Biochemist: The site on GrpE, a bacterial co-chaperone, is a largely hydrophobic helical surface with charged edges. How do we cover that greasy patch without stranding polar groups against it?

Structural biologist: We can follow substitutions in a helical minibinder, comparing each trial with the parent sequence, the best so far. Every structure and binding effect here is computed, not measured.

Biochemist: The target is: MRNIRRRAEMDVEKAHKFALEKFANELLPVIDSLERALEVANKEDPQLASMIEGIELTLKGLLGAVRKFGVEVVGETGVPFNPEVHQAMSMMESEEFEPNHVMLVMQRGYTLNGRLLRPAMVAVSKAKS

The starting binder is: SDQIDEIIKILKDAFKRLFKILLKFVDDDDDDDDDDEELREEIERHQRAFDRIFKDIEDGDKENLREAFNKNGDDVVDGIIKIFKIILKLLQ

Predicted complex (target, then binder):
Amino acid sequence: MRNIRRRAEMDVEKAHKFALEKFANELLPVIDSLERALEVANKEDPQLASMIEGIELTLKGLLGAVRKFGVEVVGETGVPFNPEVHQAMSMMESEEFEPNHVMLVMQRGYTLNGRLLRPAMVAVSKAKS
Amino acid sequence: SDQIDEIIKILKDAFKRLFKILLKFVDDDDDDDDDDEELREEIERHQRAFDRIFKDIEDGDKENLREAFNKNGDDVVDGIIKIFKIILKLLQ
């Protein structure tokens, strides 16, 4: 009886972590779309000011909420390239960054409690020839 | 104007997906209790409010765009974030 109950409790906990991972994965396209809207928006157009603010508040709210449950963003410029969490989409010479560093984040990546949900898509610096 | 239409389309699709996710995960626990039904109705209420905001934007003058979103959009966004946090707690 005790072993069956303990195994059932472990199965319930595993199901909850799976559901959280599934929820986080499904949220990523929403975050990507909101970030694209900000990228497209003309920040100097006064007709868009309230809409831009609403998008920013939504992103802050969504990301802030999932962070408390262990979701962390990946994708910072100036850090060393790490193939465990980054995917290099291009390599370019840079005067600003040391070789093998993230120059540009094309799409942010995410981890959940240290587990990779999606790598960041980045441009990486290379040495001058 | 083409940029405004593109942004509106992106936002409508993003929030439509978000509401679909919220509705999907409110149903995940198989319990048929009153709290789940109340939460589903609240999600659907916010979904209808959001659809009305975008319909008003599309039907109205672009001068109304700032007013429509600023006045009603913040309340809907705050409500969505509250629902989102409740669902996250349920998934833990």

Give me a verdict on binder substitutions F15M and K89R: tighter, looser, or the same?

Structural biologist: Looser, by prediction. Phe15 packs against target Thr58, which methionine only grazes, so the ring may fill that space better. Position 89 just brushes target Phe69 either way.

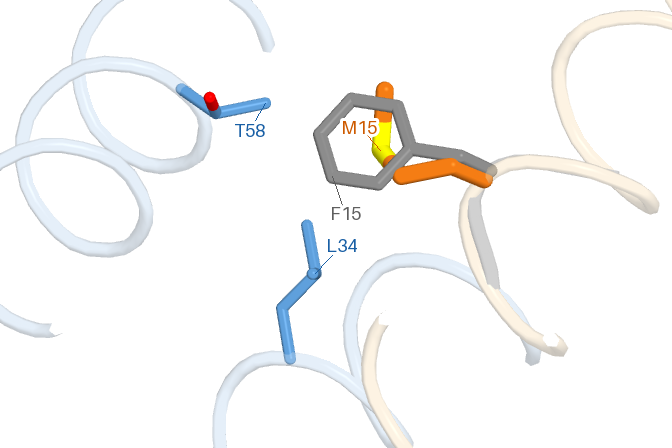
F15M beside target Leu34 and Thr58, with the old side chain gray, the new one orange and target residues blue. Dashes in these pictures mark polar contacts in a single prediction; only those that persist from model to model count as bonds in the text.

Biochemist: How does binding shift, if at all, with K62Q and I83L?

Structural biologist: Sharply downward in the model. Position 62 loses a faint touch on target Gln47. Leu83 newly reaches target Phe23, but binder Ile81 and Phe84 leave target Leu62, suggesting disturbed central packing.

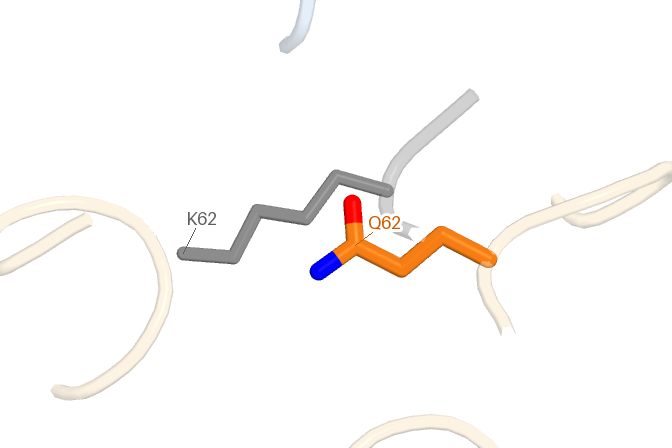
K62Q, with the old binder laid onto the new pose.

Biochemist: Say we engineer in R17Q and F25K. Gain, loss, or no real change?

Structural biologist: A large predicted loss, with no reliable pose. Arg17 lay against target Pro29 and Val30, and Phe25 against target Lys22, Phe23 and Glu26. Both replacements may offer too little nonpolar surface.

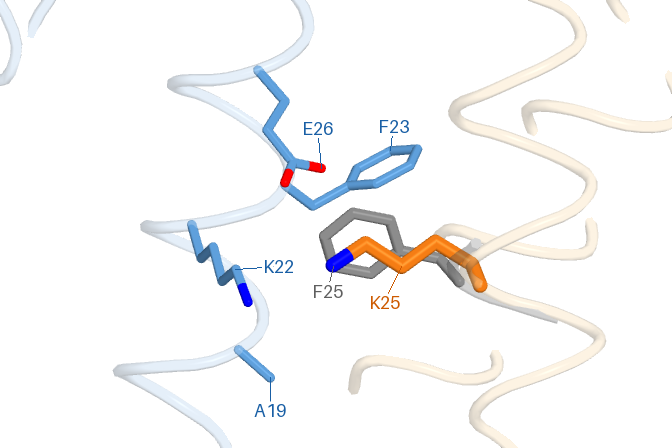
F25K with target Ala19, Lys22, Phe23 and Glu26.

Biochemist: Your verdict on I7V and Q92N?

Structural biologist: Predicted tighter, so this becomes the parent sequence. Val7 keeps target Ala41 and trades Leu48 for Val40. Asn92 stays on target Phe69 and adds a backbone hydrogen bond to His16. Either shorter side chain might let its helix settle closer.

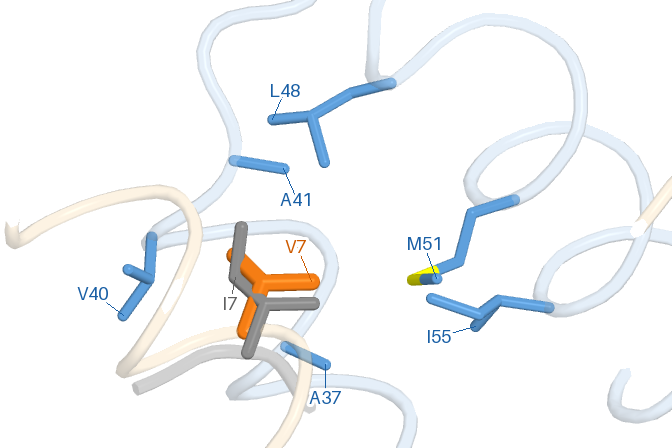
I7V among target Ala37, Val40, Ala41, Leu48, Met51 and Ile55.

Biochemist: Which way does binding move with R17L and L22Y?

Structural biologist: Far downward, and the predicted placement is uncertain. Leucine is hydrophobic but lacks the reach and charge of Arg17, which covered target Pro29 and Val30. Tyrosine could also crowd target Phe23, which Leu22 only skimmed.

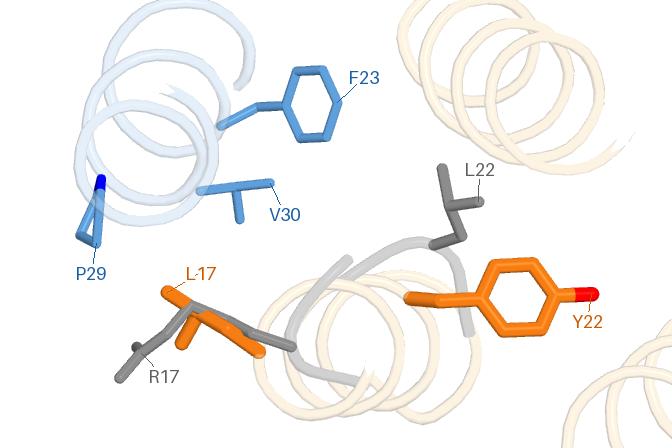
R17L and L22Y with target Phe23, Pro29 and Val30.

Biochemist: Gain or loss from A14K and I81F?

Structural biologist: A heavy computed loss, without a trustworthy pose. Ala14 sat against target Leu34, and Ile81 against target Thr58, Gly61 and Leu62. Helices approach closely at alanine and glycine, so either larger residue could wedge them apart.

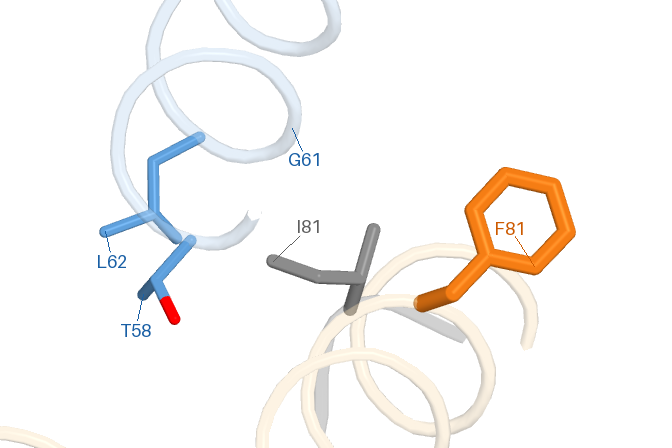
I81F on the earlier design's pose, with target Thr58, Gly61 and Leu62.

Biochemist: Tighter or looser with A14N and F25V?

Structural biologist: Much looser in the prediction, again with no dependable pose. Asparagine would push a polar amide toward target Leu34, a poor partner for it, while valine removes the ring that lay across target Lys22, Phe23 and Glu26.

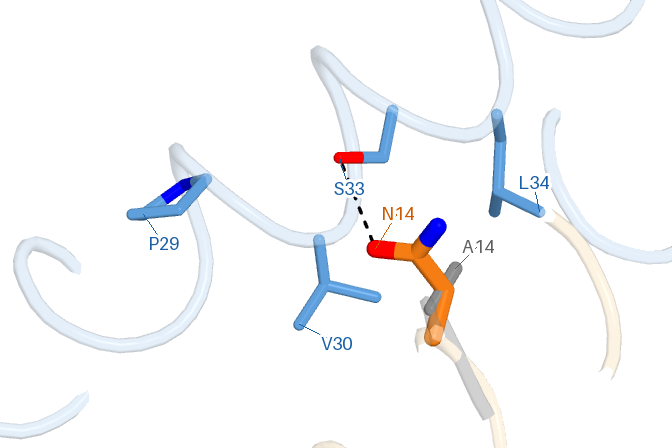
A14N with target Pro29, Val30, Ser33 and Leu34.

Biochemist: Does binding shift with I10N and K85L?

Structural biologist: Not appreciably in the model, so the parent sequence stays. Asn10 lets go of target Ser33 but keeps Arg36 and Ala37, a partly polar patch that may tolerate an amide. Leu85 rests on target Ala65, as lysine's carbon chain did.

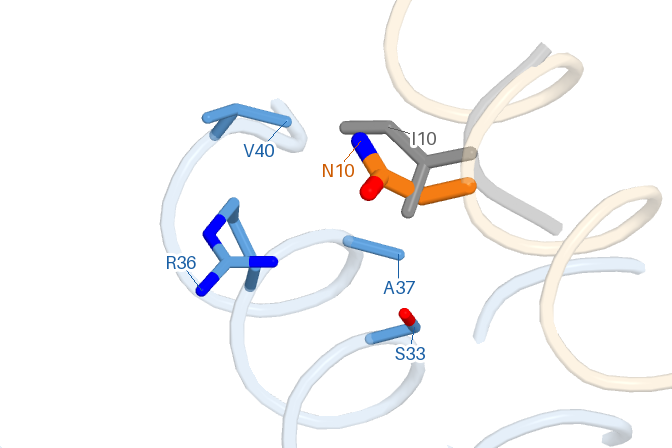
I10N with target Ser33, Arg36, Ala37 and Val40.

Biochemist: Suppose we make Q3N and F84Y. Gain or loss?

Structural biologist: A predicted loss. Asn3 hydrogen-bonds to target Val40's backbone but no longer to Asn42's. Phe84 nestled among target Phe23, Leu27, Leu62, Ala65 and Val66; tyrosine instead meets target Leu20, Phe69 and the Lys68 backbone. Its hydroxyl probably suits that oily pocket poorly.

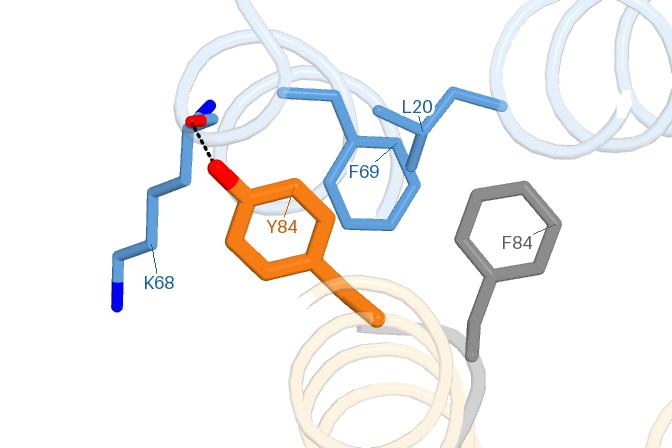
F84Y with target Leu20, Lys68 and Phe69, the old binder laid onto the new pose.

Biochemist: And the verdict on Q3N with I80V?

Structural biologist: Tighter as modelled, and both carry forward. Asn3 keeps glutamine's hydrogen bonds to the backbone of target Val40 and Asn42, and packs against Ala41 in place of Val40. Position 80 has no steady target contact before or after, so the gain is hard to explain. It does implicate F84Y in the previous trial.

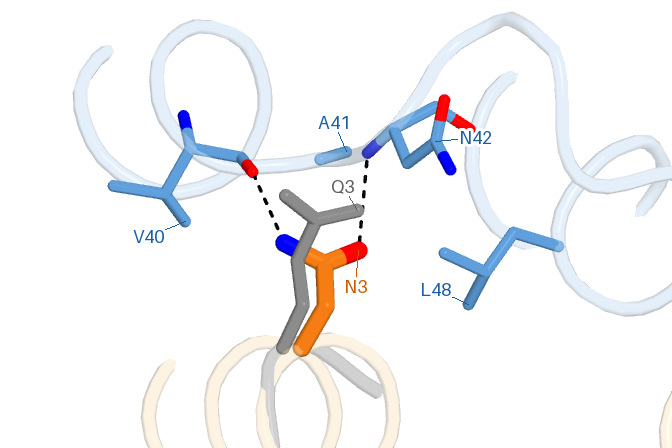
Q3N with target Val40, Ala41, Asn42 and Leu48.

Biochemist: How does binding respond to I4W and F54R?

Structural biologist: The prediction drops steeply and gives no clear pose. Ile4 packed against target Gln47 and Leu48, and binder Phe54 against target Met51. Tryptophan may be too bulky, and arginine brings charge to a hydrophobic contact.

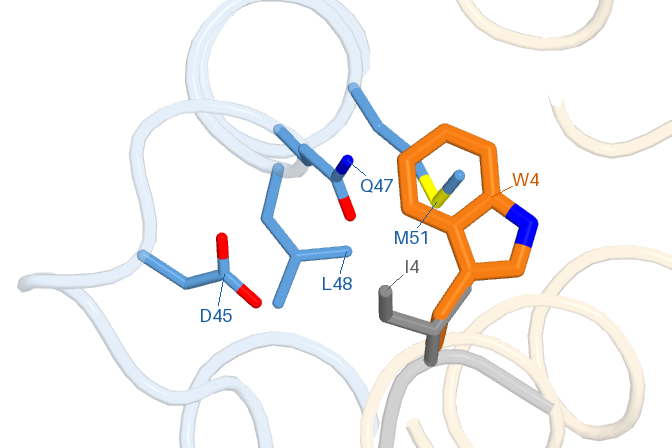
I4W with target Asp45, Gln47, Leu48 and Met51.

Biochemist: Say we introduce L11M and F25V. Gain or loss?

Structural biologist: A predicted gain, giving a new parent sequence. Met11 keeps leucine's partners, target Met51 and Ile55, perhaps fitting them more flexibly. Val25 retains only target Phe23, which binder Leu22 now packs against too. With valine acceptable here, A14N looks the likelier cause of that earlier loss.

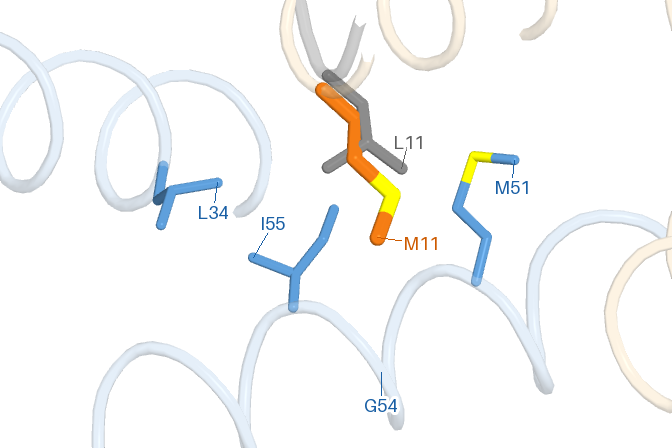
L11M with target Leu34, Met51, Gly54 and Ile55.

Biochemist: What is the verdict on L22M and K62Q?

Structural biologist: About the same predicted binding, so neither is kept. Met22 loses target Phe23, while binder Leu18 gains target Leu62 and binder Ile21 gains target Leu27, possibly compensating. Position 62 still only brushes target Gln47.

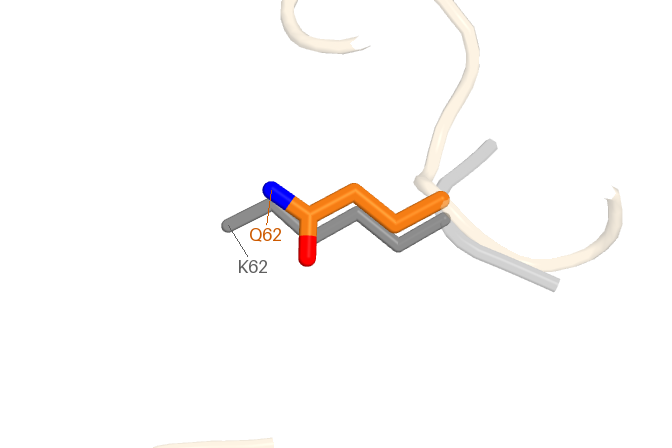
K62Q in close-up.

Biochemist: Any shift with K62Q and L91V?

Structural biologist: Essentially none is predicted, and the parent sequence stands. Val91 keeps target Phe23 and adds Ala19 and Leu20. Gln62 gains a backbone hydrogen bond to target Gln47, but binder Glu63 and Arg66 lose theirs. K62Q again seems harmless, casting suspicion on its earlier partner, I83L.

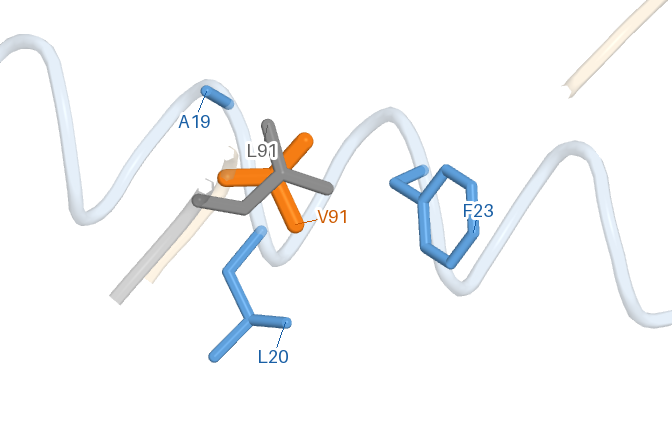
L91V with target Ala19, Leu20 and Phe23.

Biochemist: Would G73T and L90Y bring a gain or a loss?

Structural biologist: A computed loss. Neither position had a steady target contact, and only Tyr90 now grazes target His16. Binder Phe54 leaves target Met51, so the cost may be indirect.

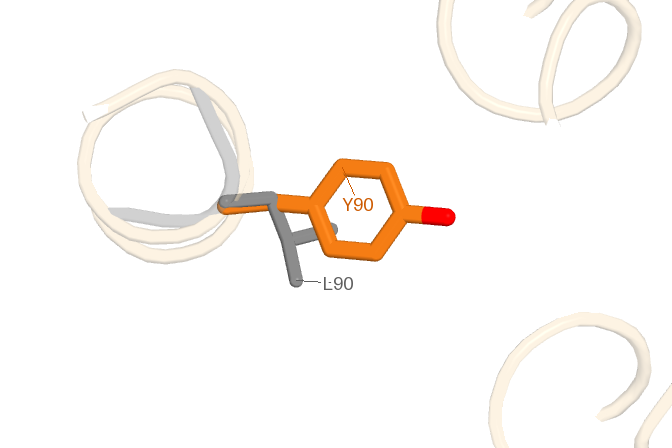
L90Y in close-up.

Biochemist: Tighter or looser for G73T with F84S?

Structural biologist: Far looser, the model says. Thr73 just reaches target Gly54. Ser84 barely meets target Leu62 and abandons the rest of phenylalanine's pocket. Together with the tyrosine trial, this suggests the pocket needs a large, wholly nonpolar side chain.

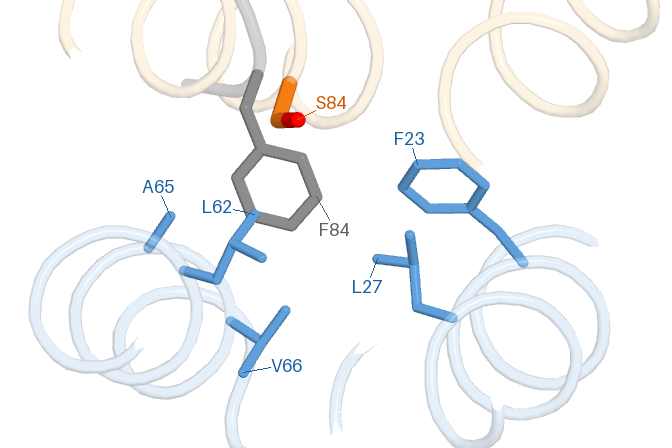
F84S with target Phe23, Leu27, Leu62, Ala65 and Val66.

Biochemist: Where does binding go with E6I and L18Q?

Structural biologist: Steeply down in the prediction, with the pose unresolved. Glu6 lay against target Val40, and Leu18 against target Val30. Burying glutamine's amide there is plausibly costly, though losing the glutamate could matter too.

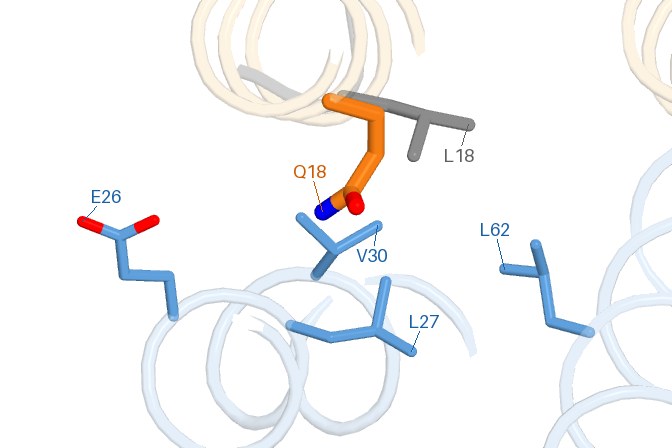
L18Q on the earlier design's pose, with target Glu26, Leu27, Val30 and Leu62.

Biochemist: Say we make V25F and L90Y. Gain, loss, or neither?

Structural biologist: A predicted loss. The restored Phe25 fails to hold valine's contact with target Phe23, Tyr90 finds no steady partner, and binder Asn92 loses its bond to target His16. L90Y was in another losing pair, so the ring at 25 cannot be singled out.

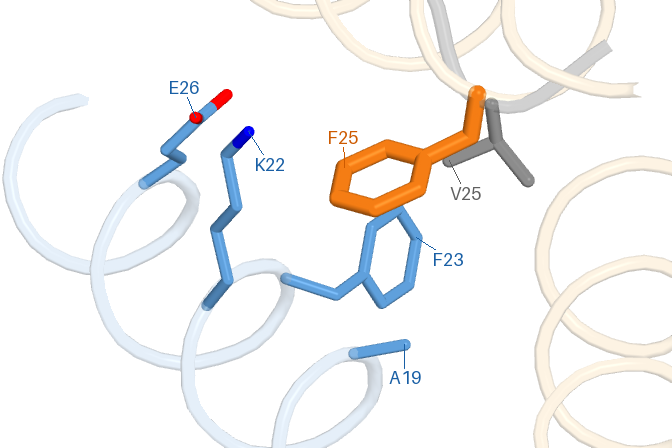
V25F with target Ala19, Lys22, Phe23 and Glu26.

Biochemist: Which design is best overall?

Structural biologist: The one carrying Q3N, I7V, L11M, F25V, I80V and Q92N, predicted to bind far better than the start, with a confidently modelled interface: SDNIDEVIKIMKDAFKRLFKILLKVVDDDDDDDDDDEELREEIERHQRAFDRIFKDIEDGDKENLREAFNKNGDDVVDGVIKIFKIILKLLN

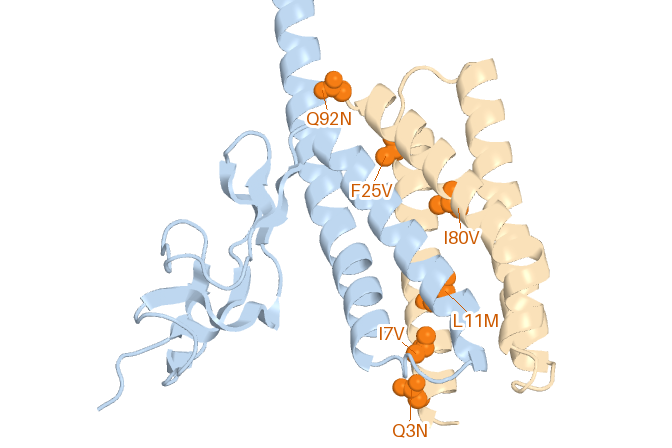
The final complex, target pale blue and binder pale orange, with side chains that differ from the start as orange spheres.

Biochemist: So what does this target want from a binder?

Structural biologist: The predictions favor a closely fitted hydrophobic face on the binder's first and third helices. Phe84 fills the pocket between target Phe23 and Leu62, supported by binder Ile81 and Leu88. Binder Val7, Met11 and Phe54 cover target Met51, binder Phe15 meets target Thr58, and binder Arg17 and Leu18 lie over target Val30. Position 14 seems to need a small residue against target Leu34, while valine suffices at 25. Polar groups suit the rim, where binder Asn3 and Asn92 make hydrogen bonds and binder Lys24 pairs with target Glu26.

Because the substitutions came in pairs, individual credit remains an inference. Still, the predictions argue against polar side chains at binder positions 14, 18 and 84, replacing Arg17, and adding bulky rings at 4, 81 or 90.